Changing a minibinder against a CsbD-like protein

The target is a CsbD-like domain-containing protein from Chloroflexota.

Target sequence: MNNDILEVRWQQVREQTRKWWGKLTDDDLERIGGKAGRLADALQEKYGYTRQHAESQSNRWMHDHQDAPAAAQ

Starting binder sequence: SNLSRAEKRAKIRKIIEKMTPKEQREILKAIEAGKFIPPEVDAKVHKALLENGVLDEDYSEEDEKEVLQLLKEEARAALA

Structure prediction before any mutation:
């Protein structure tokens, strides 16, 4: 299941994402814009994952970063 | 995968034994904490799992859970 996050939230977690997946460039991160499918695309390209594994990793990452503190706190 | 759990364990043992102690510790720590395996180690392990037929390219969540448990057990054994 794709777990896209809002672009404003993506800007908040972007540096954590770069830090964890160090092969991702700034251009990659900008292109992703919070879309789990685009993160999976980048992981396939940069880490050589199969599509299934890239999607598993990306969906989990977005899910973990989608659970922000209770609404608008 | 069509492999038995024992066959998967044997192949995973061989994969783990070829990794450094640092990589083995990273695998164990991540799996015990329910966290991501560091990307370069994860890519290396995942590639080896595919090459050895332990996982298929379209593996299920159940396949993944079983493999993660075996990775944890074999990393723990290698570090003992």
């Amino acid at each position: 299941m794709n777990n896209d996050i809002l672009e404003v939230r993506w800007q908040q977690v972007r540096e954590q994402t770069r830090k964890w997946w160090g092969k991702l460039t700034d251009d990659d991160l900008e292109r992703i814009g919070g879309k789990a499918g685009r993160l999976a695309d980048a992981l396939q390209e940069k880490y050589g994952y199969t599509r299934q594994h890239a999607e598993s990793q990306s969906n989990r990452w977005m899910h973990d970063h989608q659970d922000a503190p209770a609404a608008a706190q | 995968s069509n492999l038995s759990r024992a066959e998967k364990r044997a192949k995973i043992r061989k994969i783990i034994e070829k990794m450094t102690p640092k990589e083995q510790r990273e695998i164990l720590k991540a799996i015990e904490a329910g966290k991501f395996i560091p990307p370069e180690v994860d890519a290396k392990v995942h590639k080896a799992l595919l090459e050895n037929g332990v996982l298929d390219e379209d593996y299920s969540e159940e396949d993944e859970k079983e493999v993660l448990q075996l990775l944890k057990e074999e990393a723990r054994a290698a570090l003992a």

All structures and effects on binding described here are computed estimates, and none has been tested by experiment.

Step 1. Problem: The starting binder is the first parent sequence, meaning the best design so far. Its Pro39, in helix 3, rests against target Trp20, Trp21 and Tyr47. What does p.Pro39Ser do? Solution: Predicted affinity decreases sharply, and the change is dropped. The variant cannot be placed on the target with confidence. Proline's compact, nonpolar ring probably fits this aromatic patch in a way that a small, polar serine cannot.

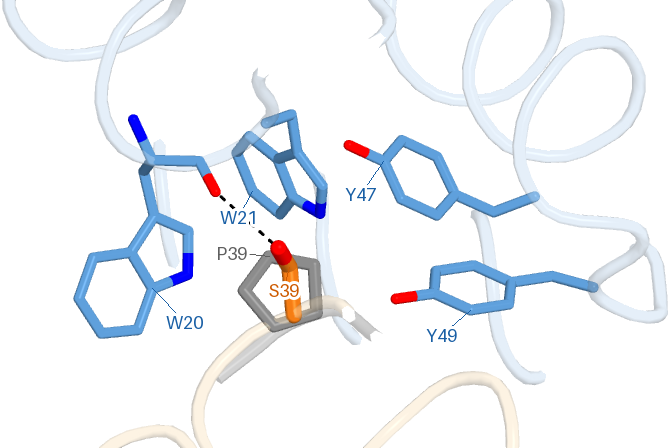
The change p.Pro39Ser near target Trp20, Trp21, Tyr47 and Tyr49, with the old side chain gray, the new one orange and target residues blue. Throughout, dashed lines are the polar contacts of just the one model drawn; some don't hold up in repeat predictions, and the text doesn't count them.

Step 2. Problem: Binder Leu50, in helix 3, lies against target Thr50. How does p.Leu50Met fare? Solution: It is predicted to be harmful, so leucine stays. Met50 still meets Thr50, and binder Asp42 gains a hydrogen bond to target Gln57. However, binder His46 and Glu57 lose contact with Thr50, and binder Tyr59 loses its side-chain hydrogen bond to target His53. The longer, more flexible methionine may unsettle its neighbors.

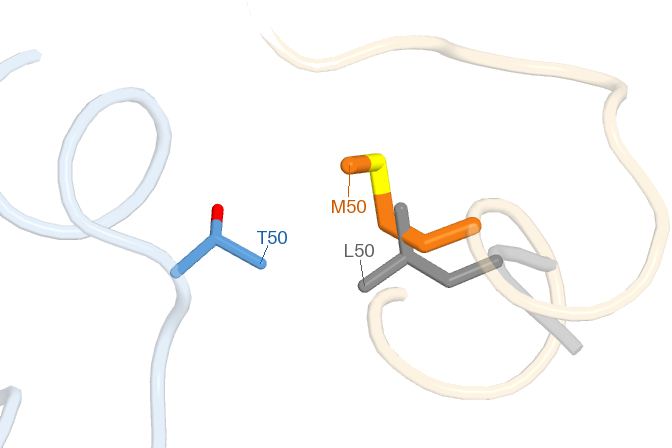
The change p.Leu50Met beside target Thr50.

Step 3. Problem: From a binder loop, Phe36 reaches target Trp20, Trp21, Gln57, Arg60 and Trp61. What follows from p.Phe36Pro? Solution: Predicted affinity decreases, and the parent sequence stands. Pro36 touches only Arg60. Its ring curls back onto the backbone and is probably too short to cover the tryptophans.

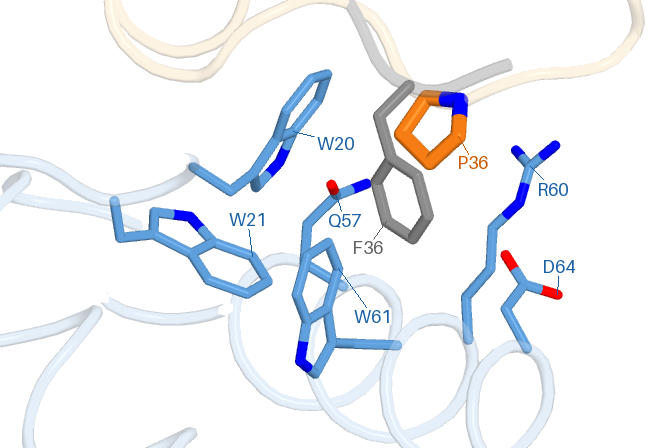
The change p.Phe36Pro with target Trp20, Trp21, Gln57, Arg60, Trp61 and Asp64.

Step 4. Problem: Binder Phe36 still sits among the target's tryptophans, Gln57 and Arg60. What follows from p.Phe36Leu? Solution: Predicted affinity increases, and this variant becomes the parent sequence. Leu36 keeps Trp20, Trp21, Arg60 and Trp61, giving up only the packing against Gln57. The site apparently needs hydrophobic reach but not an aromatic ring, and the branched leucine may settle into it more easily.

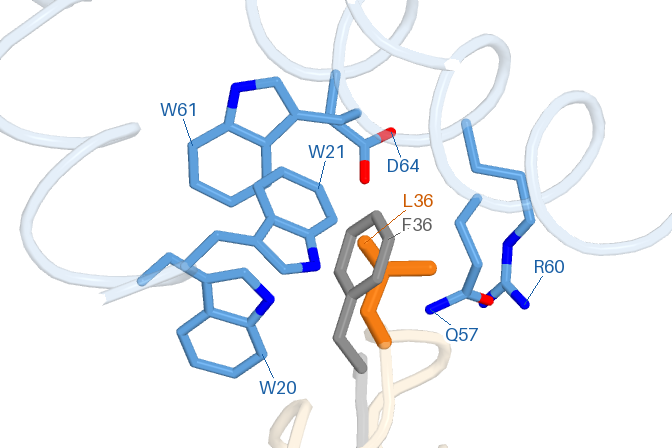
The change p.Phe36Leu with target Trp20, Trp21, Gln57, Arg60, Trp61 and Asp64.

Step 5. Problem: Binder Pro39 nestles against target Trp20, Trp21 and Tyr47. What is the effect of p.Pro39Leu? Solution: The change is predicted to be strongly deleterious and is discarded. No reliable bound arrangement emerges. Since both polar serine and nonpolar leucine fare badly, hydrophobicity alone seems insufficient. Proline's shape, or the restraint it puts on the backbone near the start of helix 3, probably matters.

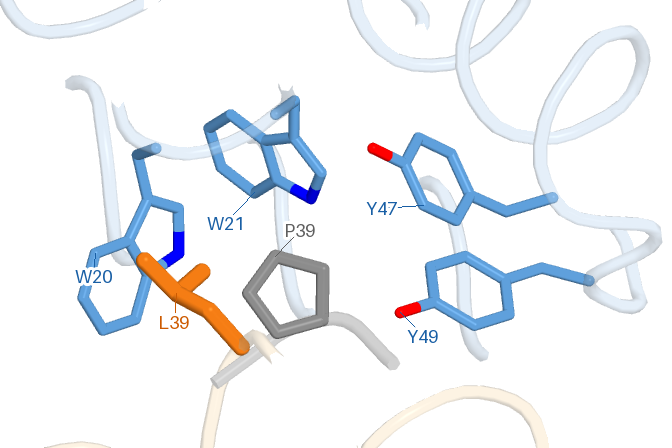
The change p.Pro39Leu, laid onto the earlier design's pose, with target Trp20, Trp21, Tyr47 and Tyr49.

Step 6. Problem: Binder Ile12, in helix 1, makes no lasting contact with the target. What comes of p.Ile12Thr? Solution: It is predicted to be neutral, and the parent sequence keeps isoleucine. Thr12 also stays clear of the target, which likely explains why a smaller, more polar side chain makes so little difference.

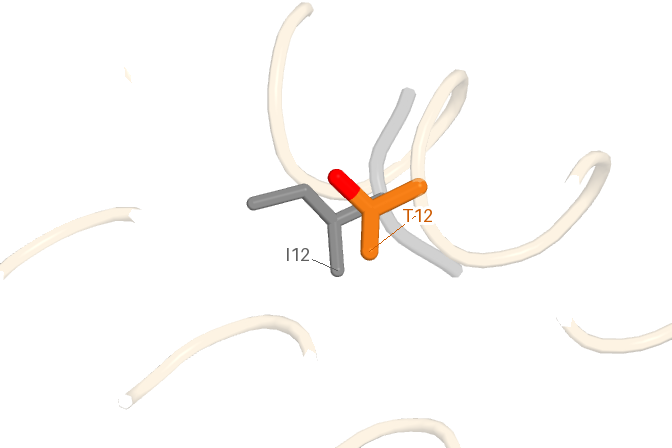
The change p.Ile12Thr, with no target residue near enough to draw.

Step 7. Problem: Binder His46, in helix 3, leans on target Thr50 and His53. How does the binder respond to p.His46Ser? Solution: Predicted affinity decreases, so histidine is retained. Ser46 keeps the contact with His53 but no longer reaches Thr50. The broad imidazole ring probably spans a gap that serine leaves partly empty.

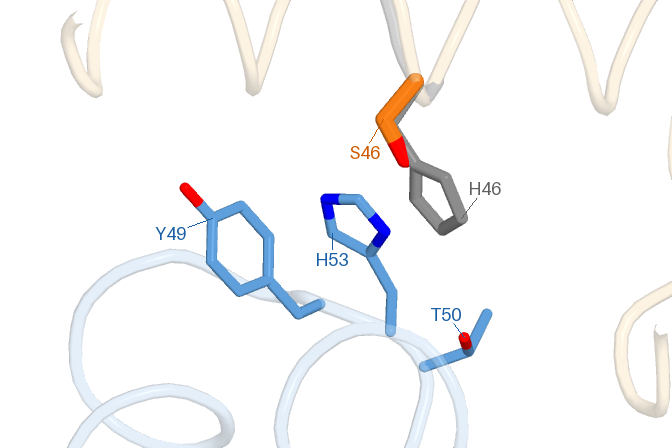
The change p.His46Ser with target Tyr49, Thr50 and His53.

Step 8. Problem: In the current parent sequence, Asp42 of helix 3 forms hydrogen bonds to target Tyr49, His53 and Gln57. What does p.Asp42Ala do? Solution: It is predicted to be very harmful and is not kept. Ala42 merely grazes Tyr49. A methyl group cannot accept hydrogen bonds, so the likely cost is the loss of the carboxylate that ties these polar target side chains to the binder.

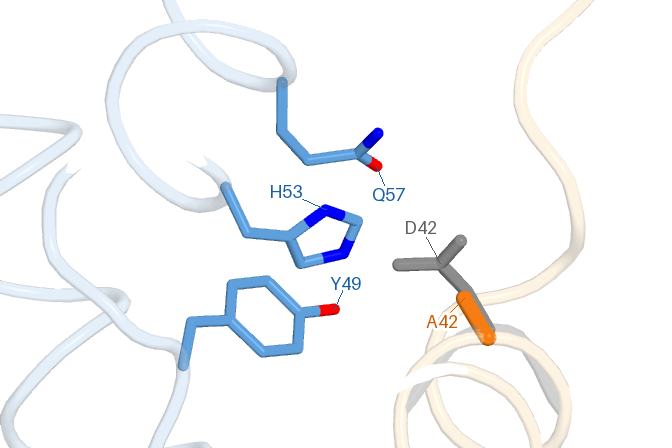
The change p.Asp42Ala with target Tyr49, His53 and Gln57.

Step 9. Problem: Binder Tyr59, in a loop, lies against target Gln52 and His53, hydrogen bonding to Gln52 through its backbone and to His53 through its side chain. What happens with p.Tyr59Phe? Solution: Predicted affinity decreases steeply, leaving the parent sequence as it is. Phe59 preserves the packing and the backbone bond, but the bond to His53 disappears, and binder His46 loses contact with target Thr50. A plausible reading is that a bulky ring beside His53 is a liability when it offers that residue no polar partner.

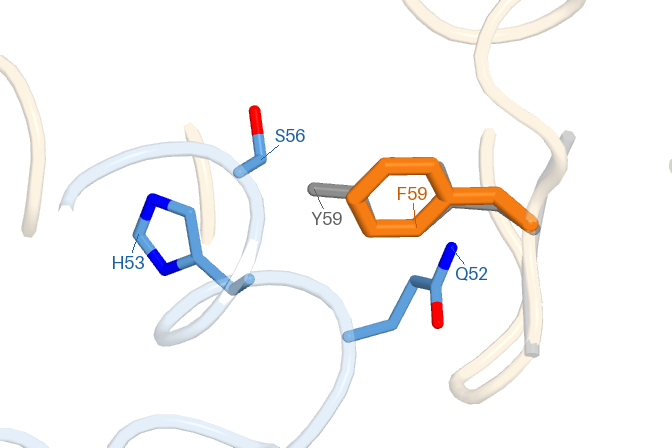
The change p.Tyr59Phe with target Gln52, His53 and Ser56.

Step 10. Problem: Binder Leu36 fits against target Trp20, Trp21, Arg60 and Trp61. How does p.Leu36Ala fare? Solution: The change is predicted to be highly deleterious, and leucine remains. Ala36 holds on to Trp20 alone. Elsewhere, binder Glu40 gains a salt bridge to target Lys23 and binder His46 a hydrogen bond to target His53, while binder Glu64 loses its bond to target Ser56. The new polar links apparently cannot replace the hydrophobic cover that alanine, like proline, is too short to provide.

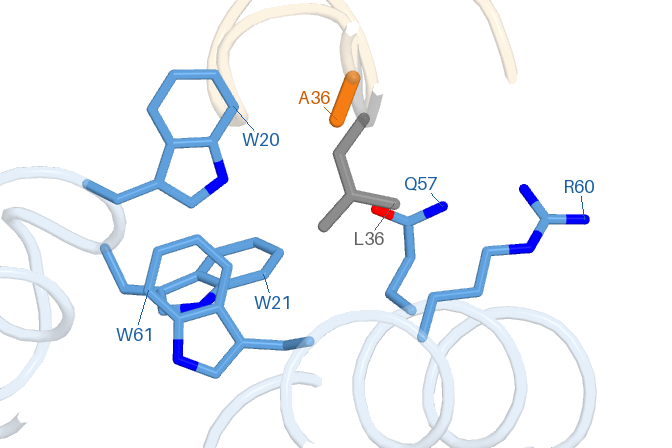
The change p.Leu36Ala with target Trp20, Trp21, Gln57, Arg60 and Trp61.

Step 11. Problem: Asp58, in a binder loop, only brushes target Gln52. What is the effect of p.Asp58Asn? Solution: Predicted affinity stays about level, and the change is not adopted. Asn58 makes the same faint contact. The two side chains are similar in shape, and the negative charge seems to contribute little at this edge of the interface.

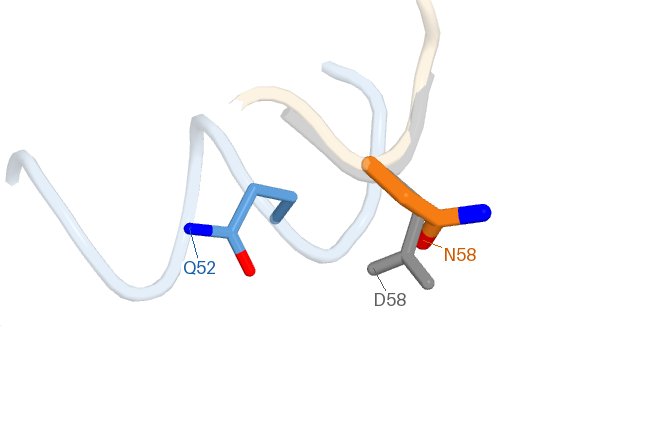
The change p.Asp58Asn beside target Gln52.

Step 12. Problem: Binder Asp42 is hydrogen bonded to target Tyr49, His53 and Gln57. What comes of p.Asp42Thr? Solution: Predicted affinity decreases greatly, so aspartate stays. The modeled complex has no dependable arrangement from which to read new contacts. Together with the alanine result, this suggests that the site wants the reach and charge of a carboxylate, which threonine's hydroxyl does not supply.

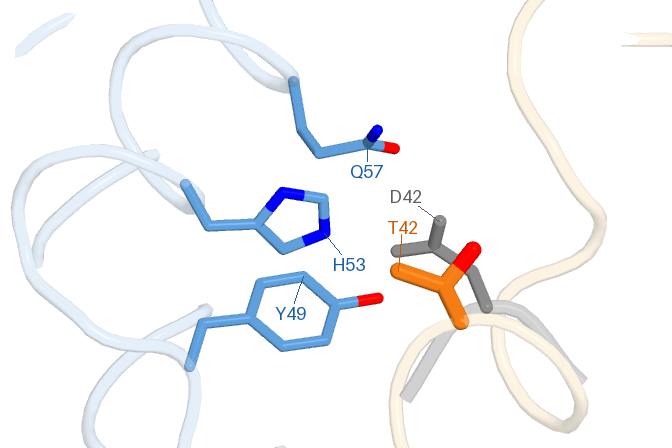
The change p.Asp42Thr with target Tyr49, His53 and Gln57.

Step 13. Problem: Binder Tyr59 packs against target Gln52 and His53 and hydrogen bonds to both. What happens with p.Tyr59Gly? Solution: It is predicted to be beneficial, and the variant becomes the parent sequence, carrying Leu36 with it. Gly59 has only slight contact with Gln52. Binder Glu64, in helix 4, gives up its bond to target Ser56 and now lies against His53 and hydrogen bonds to it. Removing the ring seems to make room for this new partner. That would fit all the residues tried here: tyrosine bonds to His53 itself, glycine lets Glu64 do so, and phenylalanine takes the space without offering the bond.

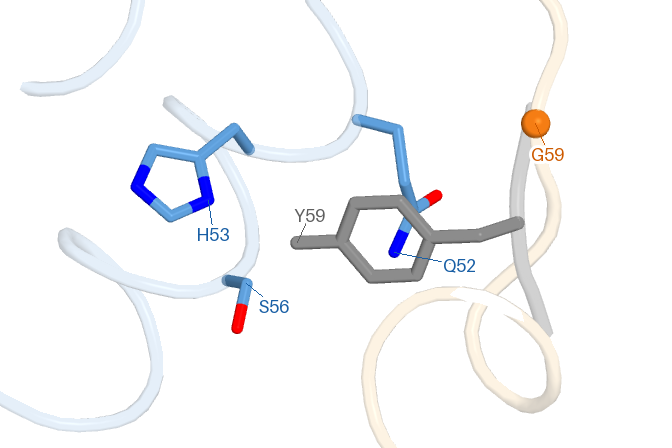
The change p.Tyr59Gly with target Gln52, His53 and Ser56.

Step 14. Problem: Binder Asn52, in helix 3, has no stable contact with the target. What does p.Asn52Glu do? Solution: The change is predicted to be harmless but brings no clear gain, so it is left out. Glu52 does not engage the target either. Binder Leu36 loses its contact with target Trp61 in this model, a shift that the contacts at position 52 do not explain.

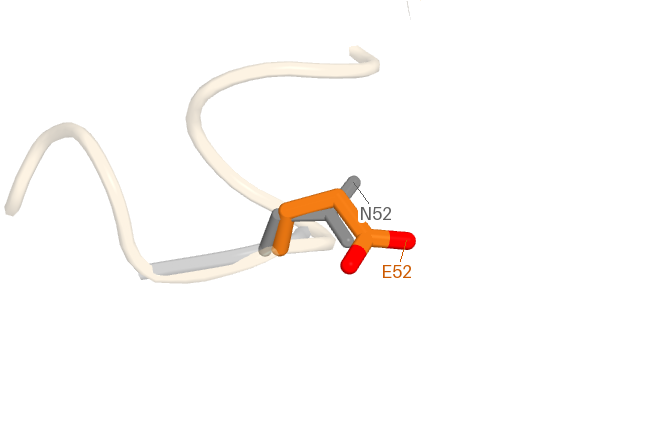
The change p.Asn52Glu, with no target residue close enough to show.

Step 15. Problem: Binder Glu26, in helix 2, has no regular partner on the target. How does the binder respond to p.Glu26Gln? Solution: Predicted affinity is essentially unchanged, and the parent sequence stands. Gln26 likewise forms no persistent contact, so the lost charge probably plays little part in recognition.

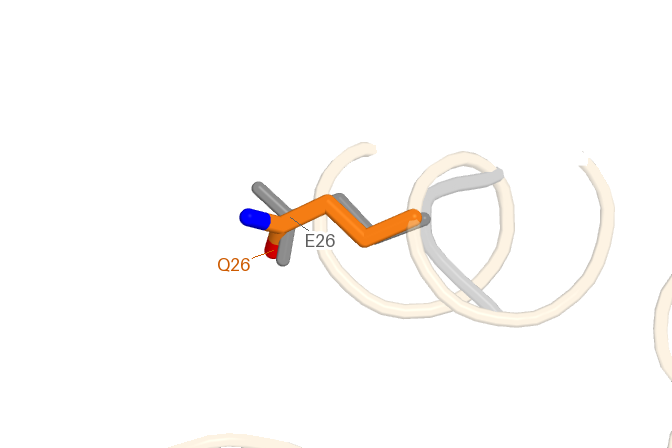
The change p.Glu26Gln, with no target residue within drawing range.

Step 16. Problem: Binder Glu51 follows Leu50 in helix 3 but does not consistently touch the target. What follows from p.Glu51Ala? Solution: It is predicted to be neutral and is not carried forward. Ala51 also stays out of the interface. Alanine suits a helix well, and there appears to be no target interaction here to lose.

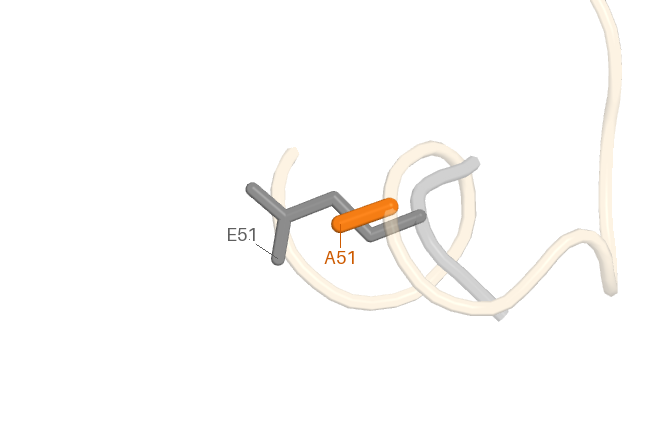
The change p.Glu51Ala, with no target residue near enough to appear.

The best design overall is the parent sequence from step 13, p.Phe36Leu/p.Tyr59Gly. It has a confidently modeled interface and higher predicted affinity than the starting binder.

Final binder sequence: SNLSRAEKRAKIRKIIEKMTPKEQREILKAIEAGKLIPPEVDAKVHKALLENGVLDEDGSEEDEKEVLQLLKEEARAALA

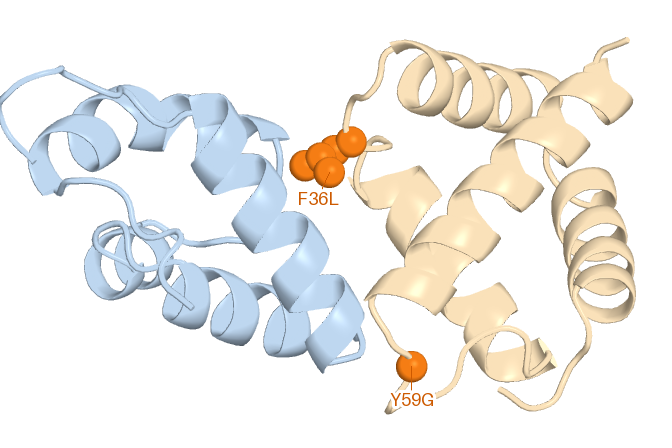
The whole final complex, with the target pale blue, the binder pale orange and the side chains that differ from the start as orange spheres.

For this target, the predictions favor close nonpolar packing on its aromatic patch. Binder position 36 needs a hydrophobic side chain long enough to reach target Trp20, Trp21, Arg60 and Trp61, with leucine the best of those tried. Position 39 favors proline against Trp20, Trp21 and Tyr47. Binder Pro38 also meets Trp20, and the backbone of binder Gly34 hydrogen bonds to Arg60, though no step tests either.

Around target Tyr49, Thr50 and His53, the predictions favor well-placed hydrogen bond partners with packing alongside. Binder Asp42 supplies a carboxylate for Tyr49 and His53, binder His46 covers all of these residues, and binder Leu50 rests on Thr50. Glycine at binder position 59 appears to let Glu64 lie against target Gln52 and His53 and bond to the histidine.

The models argue against short side chains at binder positions 36 and 46, replacing Pro39 or Asp42, methionine at 50, and a ring with no hydrogen bonding group at 59. The changes tried at positions 12, 26, 51, 52 and 58, which have little or no contact with the target, leave predicted affinity much the same.